Side-chain replacements in an antibody against a TrkA C-terminal domain-containing protein

The target is a TrkA C-terminal domain-containing protein from Phascolarctobacterium succinatutens.

Target sequence: LLEGAQAEALEIIVGAGSYVDGMARKDMDLPPECLLCAIVRDNEAYIPNGNTVLHANDRVILFIKSEFSKKAVPLFEGRGE

Starting antibody Fv, numbered sequentially along each chain: VH: EVQLVESGGVLVKPGGSLKLSCAASGFTFSKYAMSWVRQTPEKRLEWVATISTDGDETYYTDDVKGRFTVSRDNARNNLFLQMSHLRSEDTGIYYCSRYGKHVVLPFWGRGTTLTVSS VL: DIQMTQSPTSLSVSVGETVTITCRISENLWGGFAWYQQKEGKSPQLLVYATKKLADGVPSRFSGSGSGTQYSLKINSLQSEDFGNYYCQHDLAGIVTFGGGTKVEIK

Folding the sequences together gives this model.
């Protein structure tokens, strides 16, 4: 372990019908210090910006403070197409 | 068009059991999570249960845990709610609802009325 | 424990008035809030999702707003078809929570 405040990198698959599915990054209400670092779509990596829209089945890399991960992960969980 | 039709609501004595059904049509049923929501006589909406697309995950409000079981038959496009040990506070209109994008419930049936009374 | 409080419980208003309904949640859960309208004898209908986005077919006199622990639904220039019950909703990790409801009725 390194220093006090802990952050973690999470790899999450965007679920169909999730909160984030079809939403631009700038419109997402995410926990503070939640950084959307990369998206892998169709075997291609993208560095997102505020206008980037997530889609079902995107592989997303998040950097987030550990204290918020339990509230952030469910935002990617799907409810159907 | 999405259609959800609930049935099975009747008058039941306290302690009784009942199974509600919801027939779904107009969409690919197996692709969507489903929910049961009830409305009390005081007009409050209370979420009861949610079931995942394949039925492998179920979620219940605390009040009904151990008494109610949600299930689905994807081959026949049916959602079910098996209820036991019914109480007067279970009285209400039971709605079948389908999830949409962004974790909302845009589609609701017309409801079926359950009355639990002596 | 997460608590959600919707206010007011009821409103008696005239056509043309502006109405604001508020939901407060005991801690920030992130994601968005939804709002539902239920007219007499009907099932609930989605009005707003993701805090501020209108569902298809919803008139622009409806608007949603909020962040953190407070969220609001506003009806500008209320019409006769807007009377009914209104509910806020949040979903977290498969747990769905509705506000207690607000009855909007004609004065």

All structures and binding outcomes here come from prediction rather than measurement.

The first trial combines heavy V103A with light W30Y, and predicted engagement of the target intensifies. In CDR-H3, alanine keeps the backbone hydrogen bond to target G17 while giving up valine's contacts with S18 and Y19. In CDR-L1, tyrosine covers much the same surface as tryptophan, target D29 through P32 and K71, and neighboring light G31 gains a hydrogen bond to target D29. Smaller side chains may let the loops settle more comfortably. This variant becomes the running best.

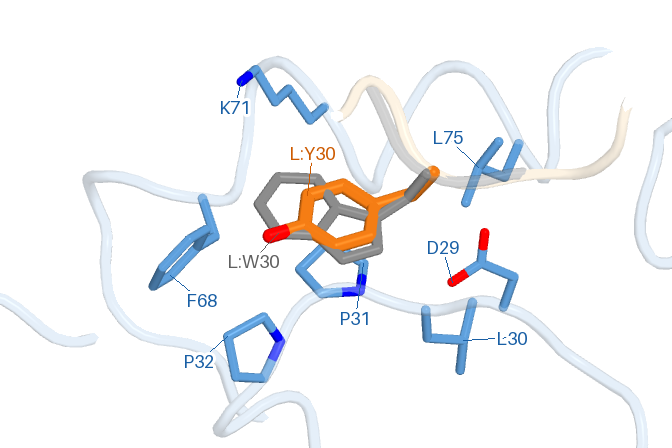
Light W30Y beside target D29 through P32, F68 and K71, with the old side chain gray, the new one orange and target residues blue. The close-ups each come from a single predicted structure, whose polar contacts are dashed; only those that persist from model to model count as bonds in the text.

Adding heavy A33Y and heavy H102N favors binding in the prediction. Tyrosine in CDR-H1 retains the backbone hydrogen bond with target R79 and extends the contact to G78. Asparagine preserves histidine's hydrogen bonds to the backbone of target G17, S18, Y19 and D21, but rests against Y19 instead of M23. Either change could supply the gain, and both carry forward.

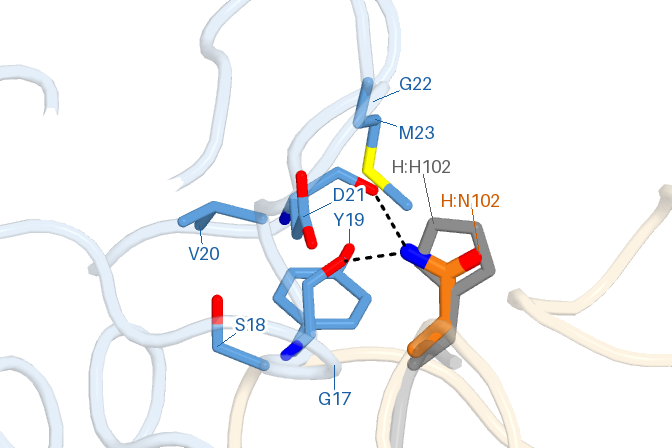
Heavy H102N beside target G17 through M23.

Light Y30T with light G31D brings a large loss of predicted affinity. Of the broad target surface under the tyrosine, threonine reaches only P31. Aspartate forfeits glycine's hydrogen bonds to target D29 and lies against Y19 and L75, poor company for a charge. Light E27 and N28 also release target K71, suggesting that the whole loop is displaced. The running best stands.

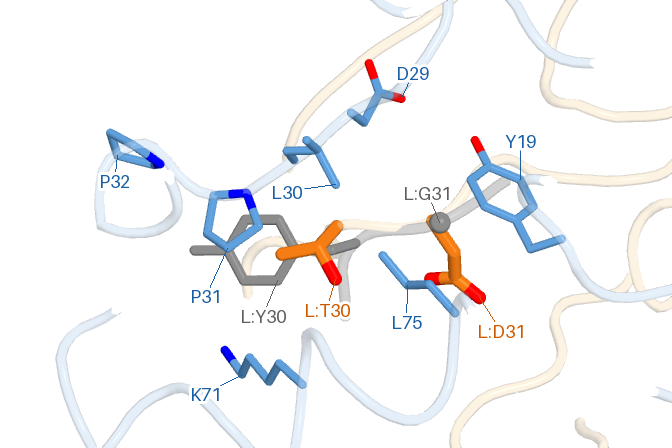
Light Y30T and G31D with target Y19, D29 through P32, K71 and L75.

With heavy Y33A and light G32S, modelled engagement wanes, and the pair is dropped. Alanine still bonds to the target R79 backbone but no longer reaches G78. Serine presses against target Y19, which glycine only grazes. Losing the ring is a plausible cost, although crowding by the serine could contribute.

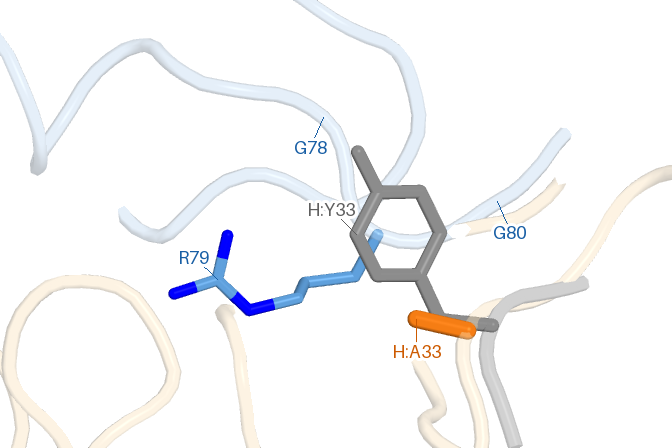
Heavy Y33A beside target G78, R79 and G80.

Light Y30N and light A93Y together disfavor predicted binding and are not kept. Asparagine forms hydrogen bonds to target D29 and the L30 backbone but abandons P32, F68 and K71. The tyrosine in CDR-L3 extends alanine's contact with target P74 to K70 and K71, while light E27 loses its salt bridge to K71 and light G31 a hydrogen bond to target D29. The new contacts apparently cannot repay these losses.

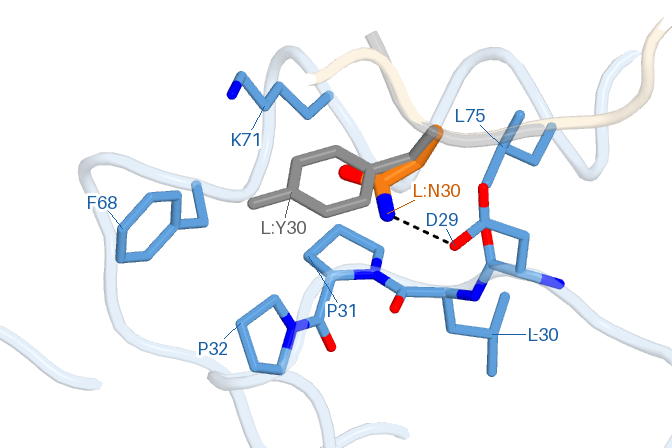
Light Y30N with target D29 through P32, F68 and K71.

The heavy Y33D, light N28W variant shows a loss of predicted affinity and is set aside. Aspartate holds the target R79 backbone but, like alanine, misses G78. Tryptophan keeps the backbone hydrogen bond to target K71 and adds a hydrogen bond and packing with D29. Since the light chain gains contacts, the missing heavy-chain ring is the likelier cause.

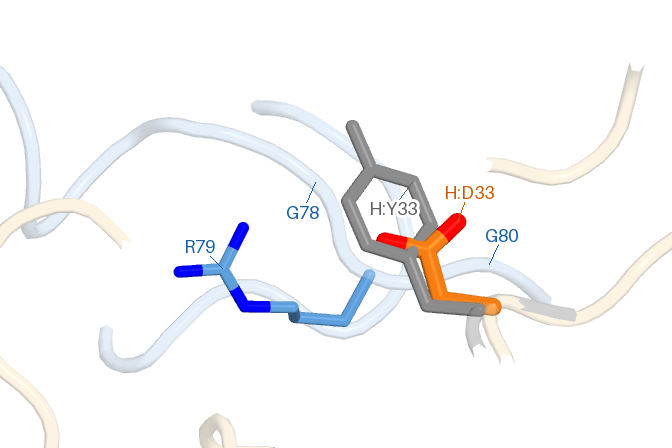
Heavy Y33D with target G78, R79 and G80.

When heavy Y33D is paired with heavy G100I, predicted engagement falls sharply, and the running best is retained. The antibody cannot be placed reliably on the target, so no new contacts can be read. The original glycine in CDR-H3 just brushes target G17, and a branched side chain may distort a loop that needs its flexibility.

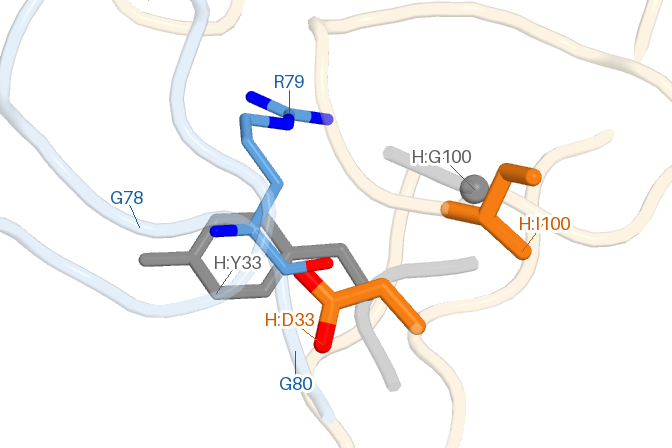
Heavy Y33D and G100I, shown with target G78, R79 and G80.

Heavy Y33D with light E27N strongly disfavors modelled binding and is discarded. Aspartate now forms a salt bridge with target R79, but neutral asparagine loses the one between light E27 and target K71 and finds no lasting partner. The new ion pair seems a poor exchange for a ring and the existing pair.

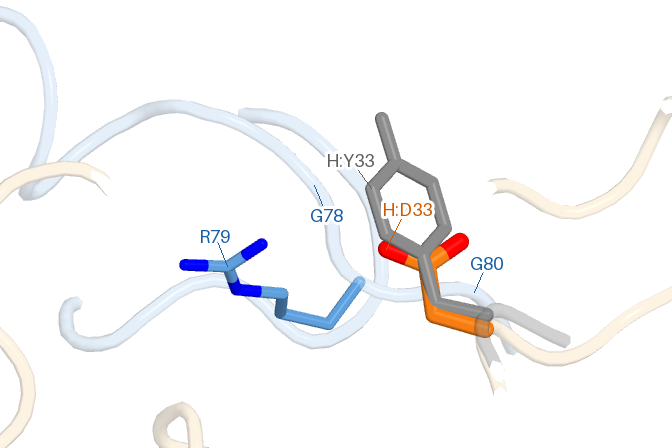
Heavy Y33D near target G78, R79 and G80.

Light E27V with light A93N lowers predicted affinity, leaving the running best unchanged. Valine cannot pair with the charge of target K71 and scarcely meets it. Asparagine lies against target P74 as alanine does. The broken salt bridge is the clearest explanation, though a polar amide beside proline may also cost something.

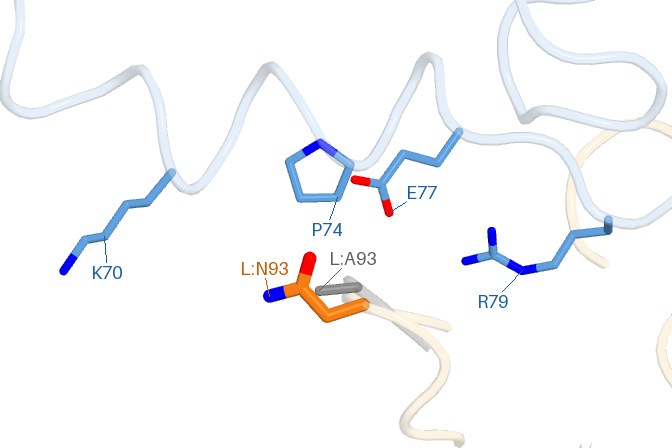
Light A93N with target K70, P74, E77 and R79.

Computed engagement wanes steeply with heavy G100K and light Y30P, and neither is kept. Lysine only skims target E81, while proline leaves target D29 through P32 and touches K71 and L75. Heavy Y33 and N102 lose their backbone hydrogen bonds with target R79 and G17, respectively. Scattered new contacts appear, but the disruption spans both chains, suggesting a shifted fit.

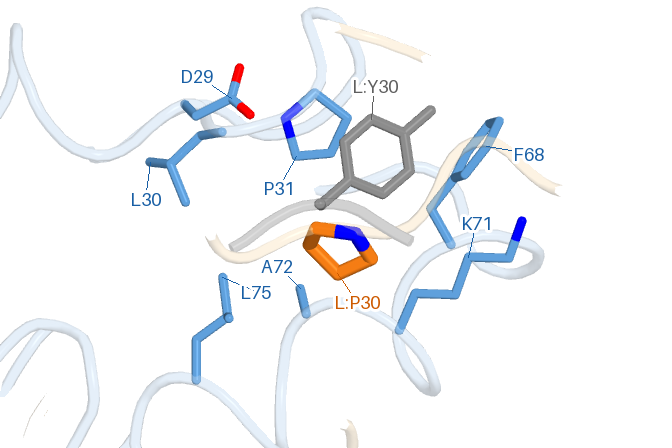
Light Y30P with target D29, L30, P31, K71 and L75.

Heavy Y33F with light N28D has a roughly neutral influence on predicted binding, so the running best stays. Phenylalanine keeps the packing and backbone bond with target R79, though not the G78 contact. Aspartate preserves the backbone bond to target K71, while light G31 loses a bond to target D29. At heavy position 33, the ring seems to matter more than its hydroxyl or the reach to G78.

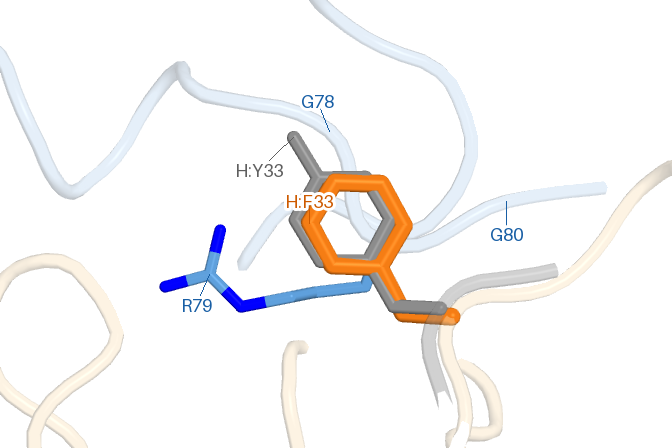
Heavy Y33F beside target G78, R79 and G80.

Heavy G100Y with light K52H gives a predicted affinity loss and is not adopted. Tyrosine grazes target G17 just as glycine does, and neither residue at light position 52, in CDR-L2, holds the target steadily. Heavy N102 even gains contact with target M23. The contacts do not explain this result.

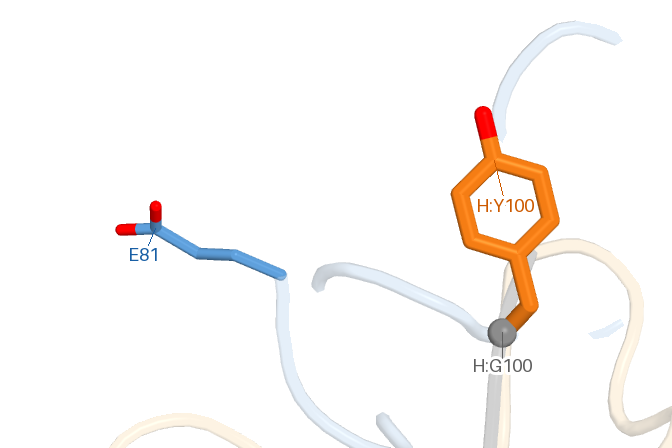
Heavy G100Y shown with target E81.

With light Y30F and light L92F, predicted engagement intensifies. The ring at position 30 still covers target D29 through P32 and K71, although F68 drops away. In CDR-L3, where leucine has no steady contact by this stage, phenylalanine meets target K71, and light A50 also gains contact with target M23. Both rings may benefit from the hydrocarbon stretch of the lysine side chain. This variant becomes the running best.

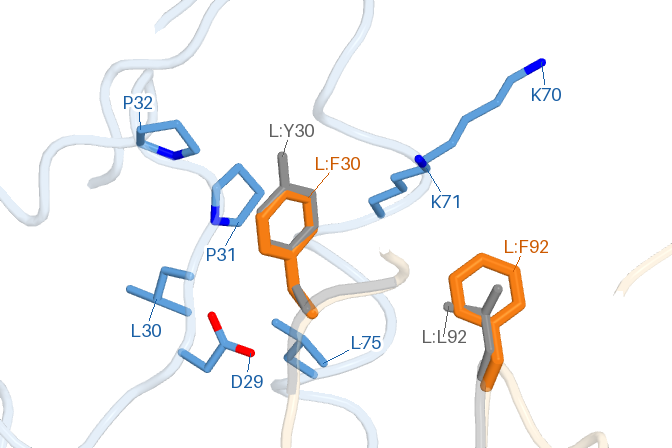
Light Y30F and L92F with target D29 through P32, K70 and K71.

Heavy G100D and heavy K101E strongly disfavor predicted binding and are dropped. No dependable arrangement of the complex emerges. The original glycine lies at the edge of target G17 and R79, and the lysine near G17, S18 and D21. Added negative charge might repel target D21, or losing glycine might reshape the loop.

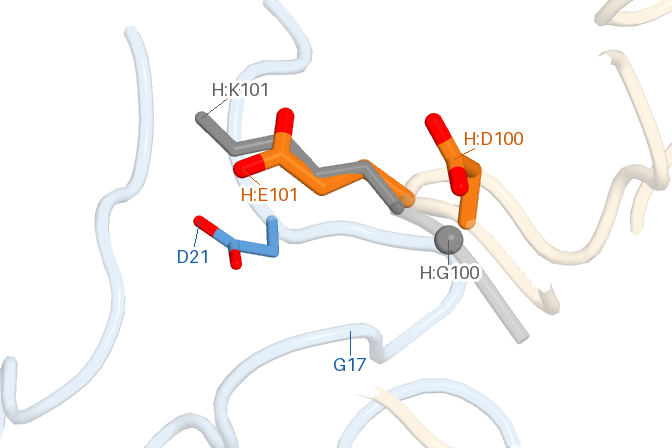
Heavy G100D and K101E, shown with target G17 and D21.

Heavy Y32F with light F30W leaves predicted affinity about level and is not carried forward. Phenylalanine in CDR-H1 keeps contact with target G80 and E81 but loses the hydrogen bond to the E81 backbone. Tryptophan covers the same patch as before plus target F68, and light F92 adds target P74. These differences may be minor or may cancel.

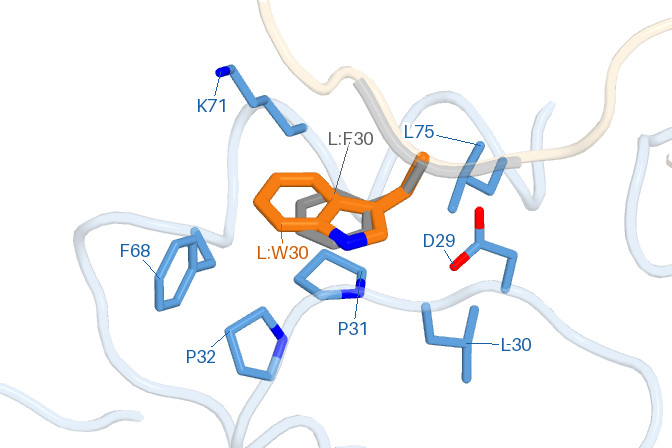
Light F30W with target D29 through P32, F68 and K71.

Modelled engagement persists essentially unchanged with heavy Y32S and light K53V, and the running best remains. Serine largely withdraws from target G80 and E81, and valine removes the CDR-L2 salt bridge to target D27. Heavy R98 gains a hydrogen bond to the target E81 backbone, which may compensate. Neither original side chain appears essential.

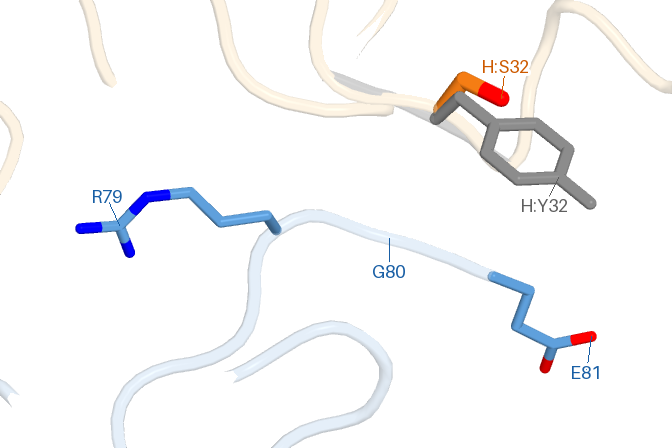
Heavy Y32S near target R79, G80 and E81.

Heavy Y99S with light G31T produces a large predicted affinity loss and is set aside. Serine in CDR-H3 still touches target R79 and adds a hydrogen bond to its backbone. Threonine loses glycine's backbone bond with target D29 and meets L75, much as aspartate does at this position. That repetition points toward the glycine, although losing the tyrosine ring may also matter.

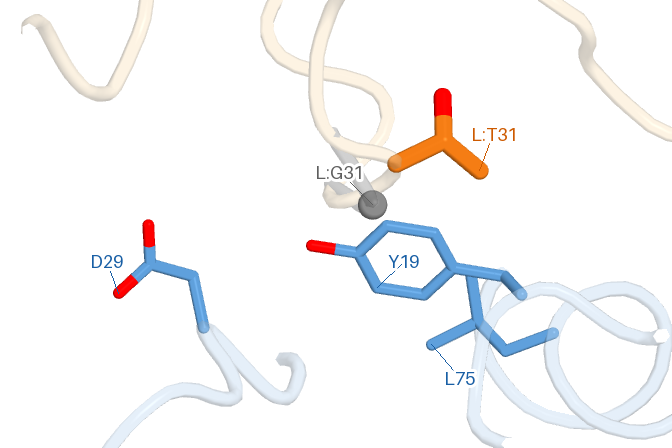
Light G31T with target Y19, D29 and L75.

The best design overall comes from the thirteenth trial and is predicted to bind far better than the start, with a confidently modelled interface. It carries heavy A33Y, H102N and V103A with light W30F and L92F.

Final sequence: VH: EVQLVESGGVLVKPGGSLKLSCAASGFTFSKYYMSWVRQTPEKRLEWVATISTDGDETYYTDDVKGRFTVSRDNARNNLFLQMSHLRSEDTGIYYCSRYGKNAVLPFWGRGTTLTVSS VL: DIQMTQSPTSLSVSVGETVTITCRISENLFGGFAWYQQKEGKSPQLLVYATKKLADGVPSRFSGSGSGTQYSLKINSLQSEDFGNYYCQHDFAGIVTFGGGTKVEIK

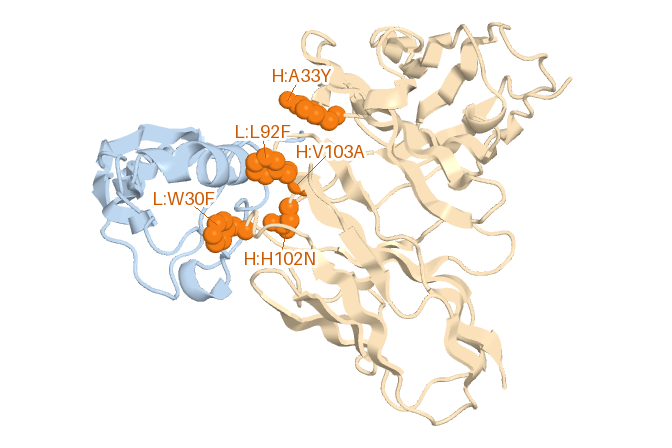
The final complex, with the target pale blue, the antibody pale orange and side chains that differ from the start as orange spheres.

Because every trial pairs replacements, preferences at single positions remain inferences. On the light chain, the predictions favor an aromatic ring at position 30 across target D29 through P32, and glycine at 31 for backbone bonding to D29. Target K71 is best served by glutamate at light 27, phenylalanine at light 92 and a backbone bond from light 28, with a small alanine at light 93 against target P74.

On the heavy chain, they favor an aromatic ring at 33 and tyrosine at 99 against target R79, which also forms a salt bridge with light D91. Compact asparagine at heavy 102 and alanine at 103 suit the exposed backbone of the target loop from G17 to D21. Heavy 32 and light 53 appear tolerant. The changes to avoid are replacing glycine at heavy 100 or light 31, removing the charge at light 27, and trading the rings at light 30 or heavy 33 for small or polar side chains, even when these offer a new hydrogen bond or salt bridge.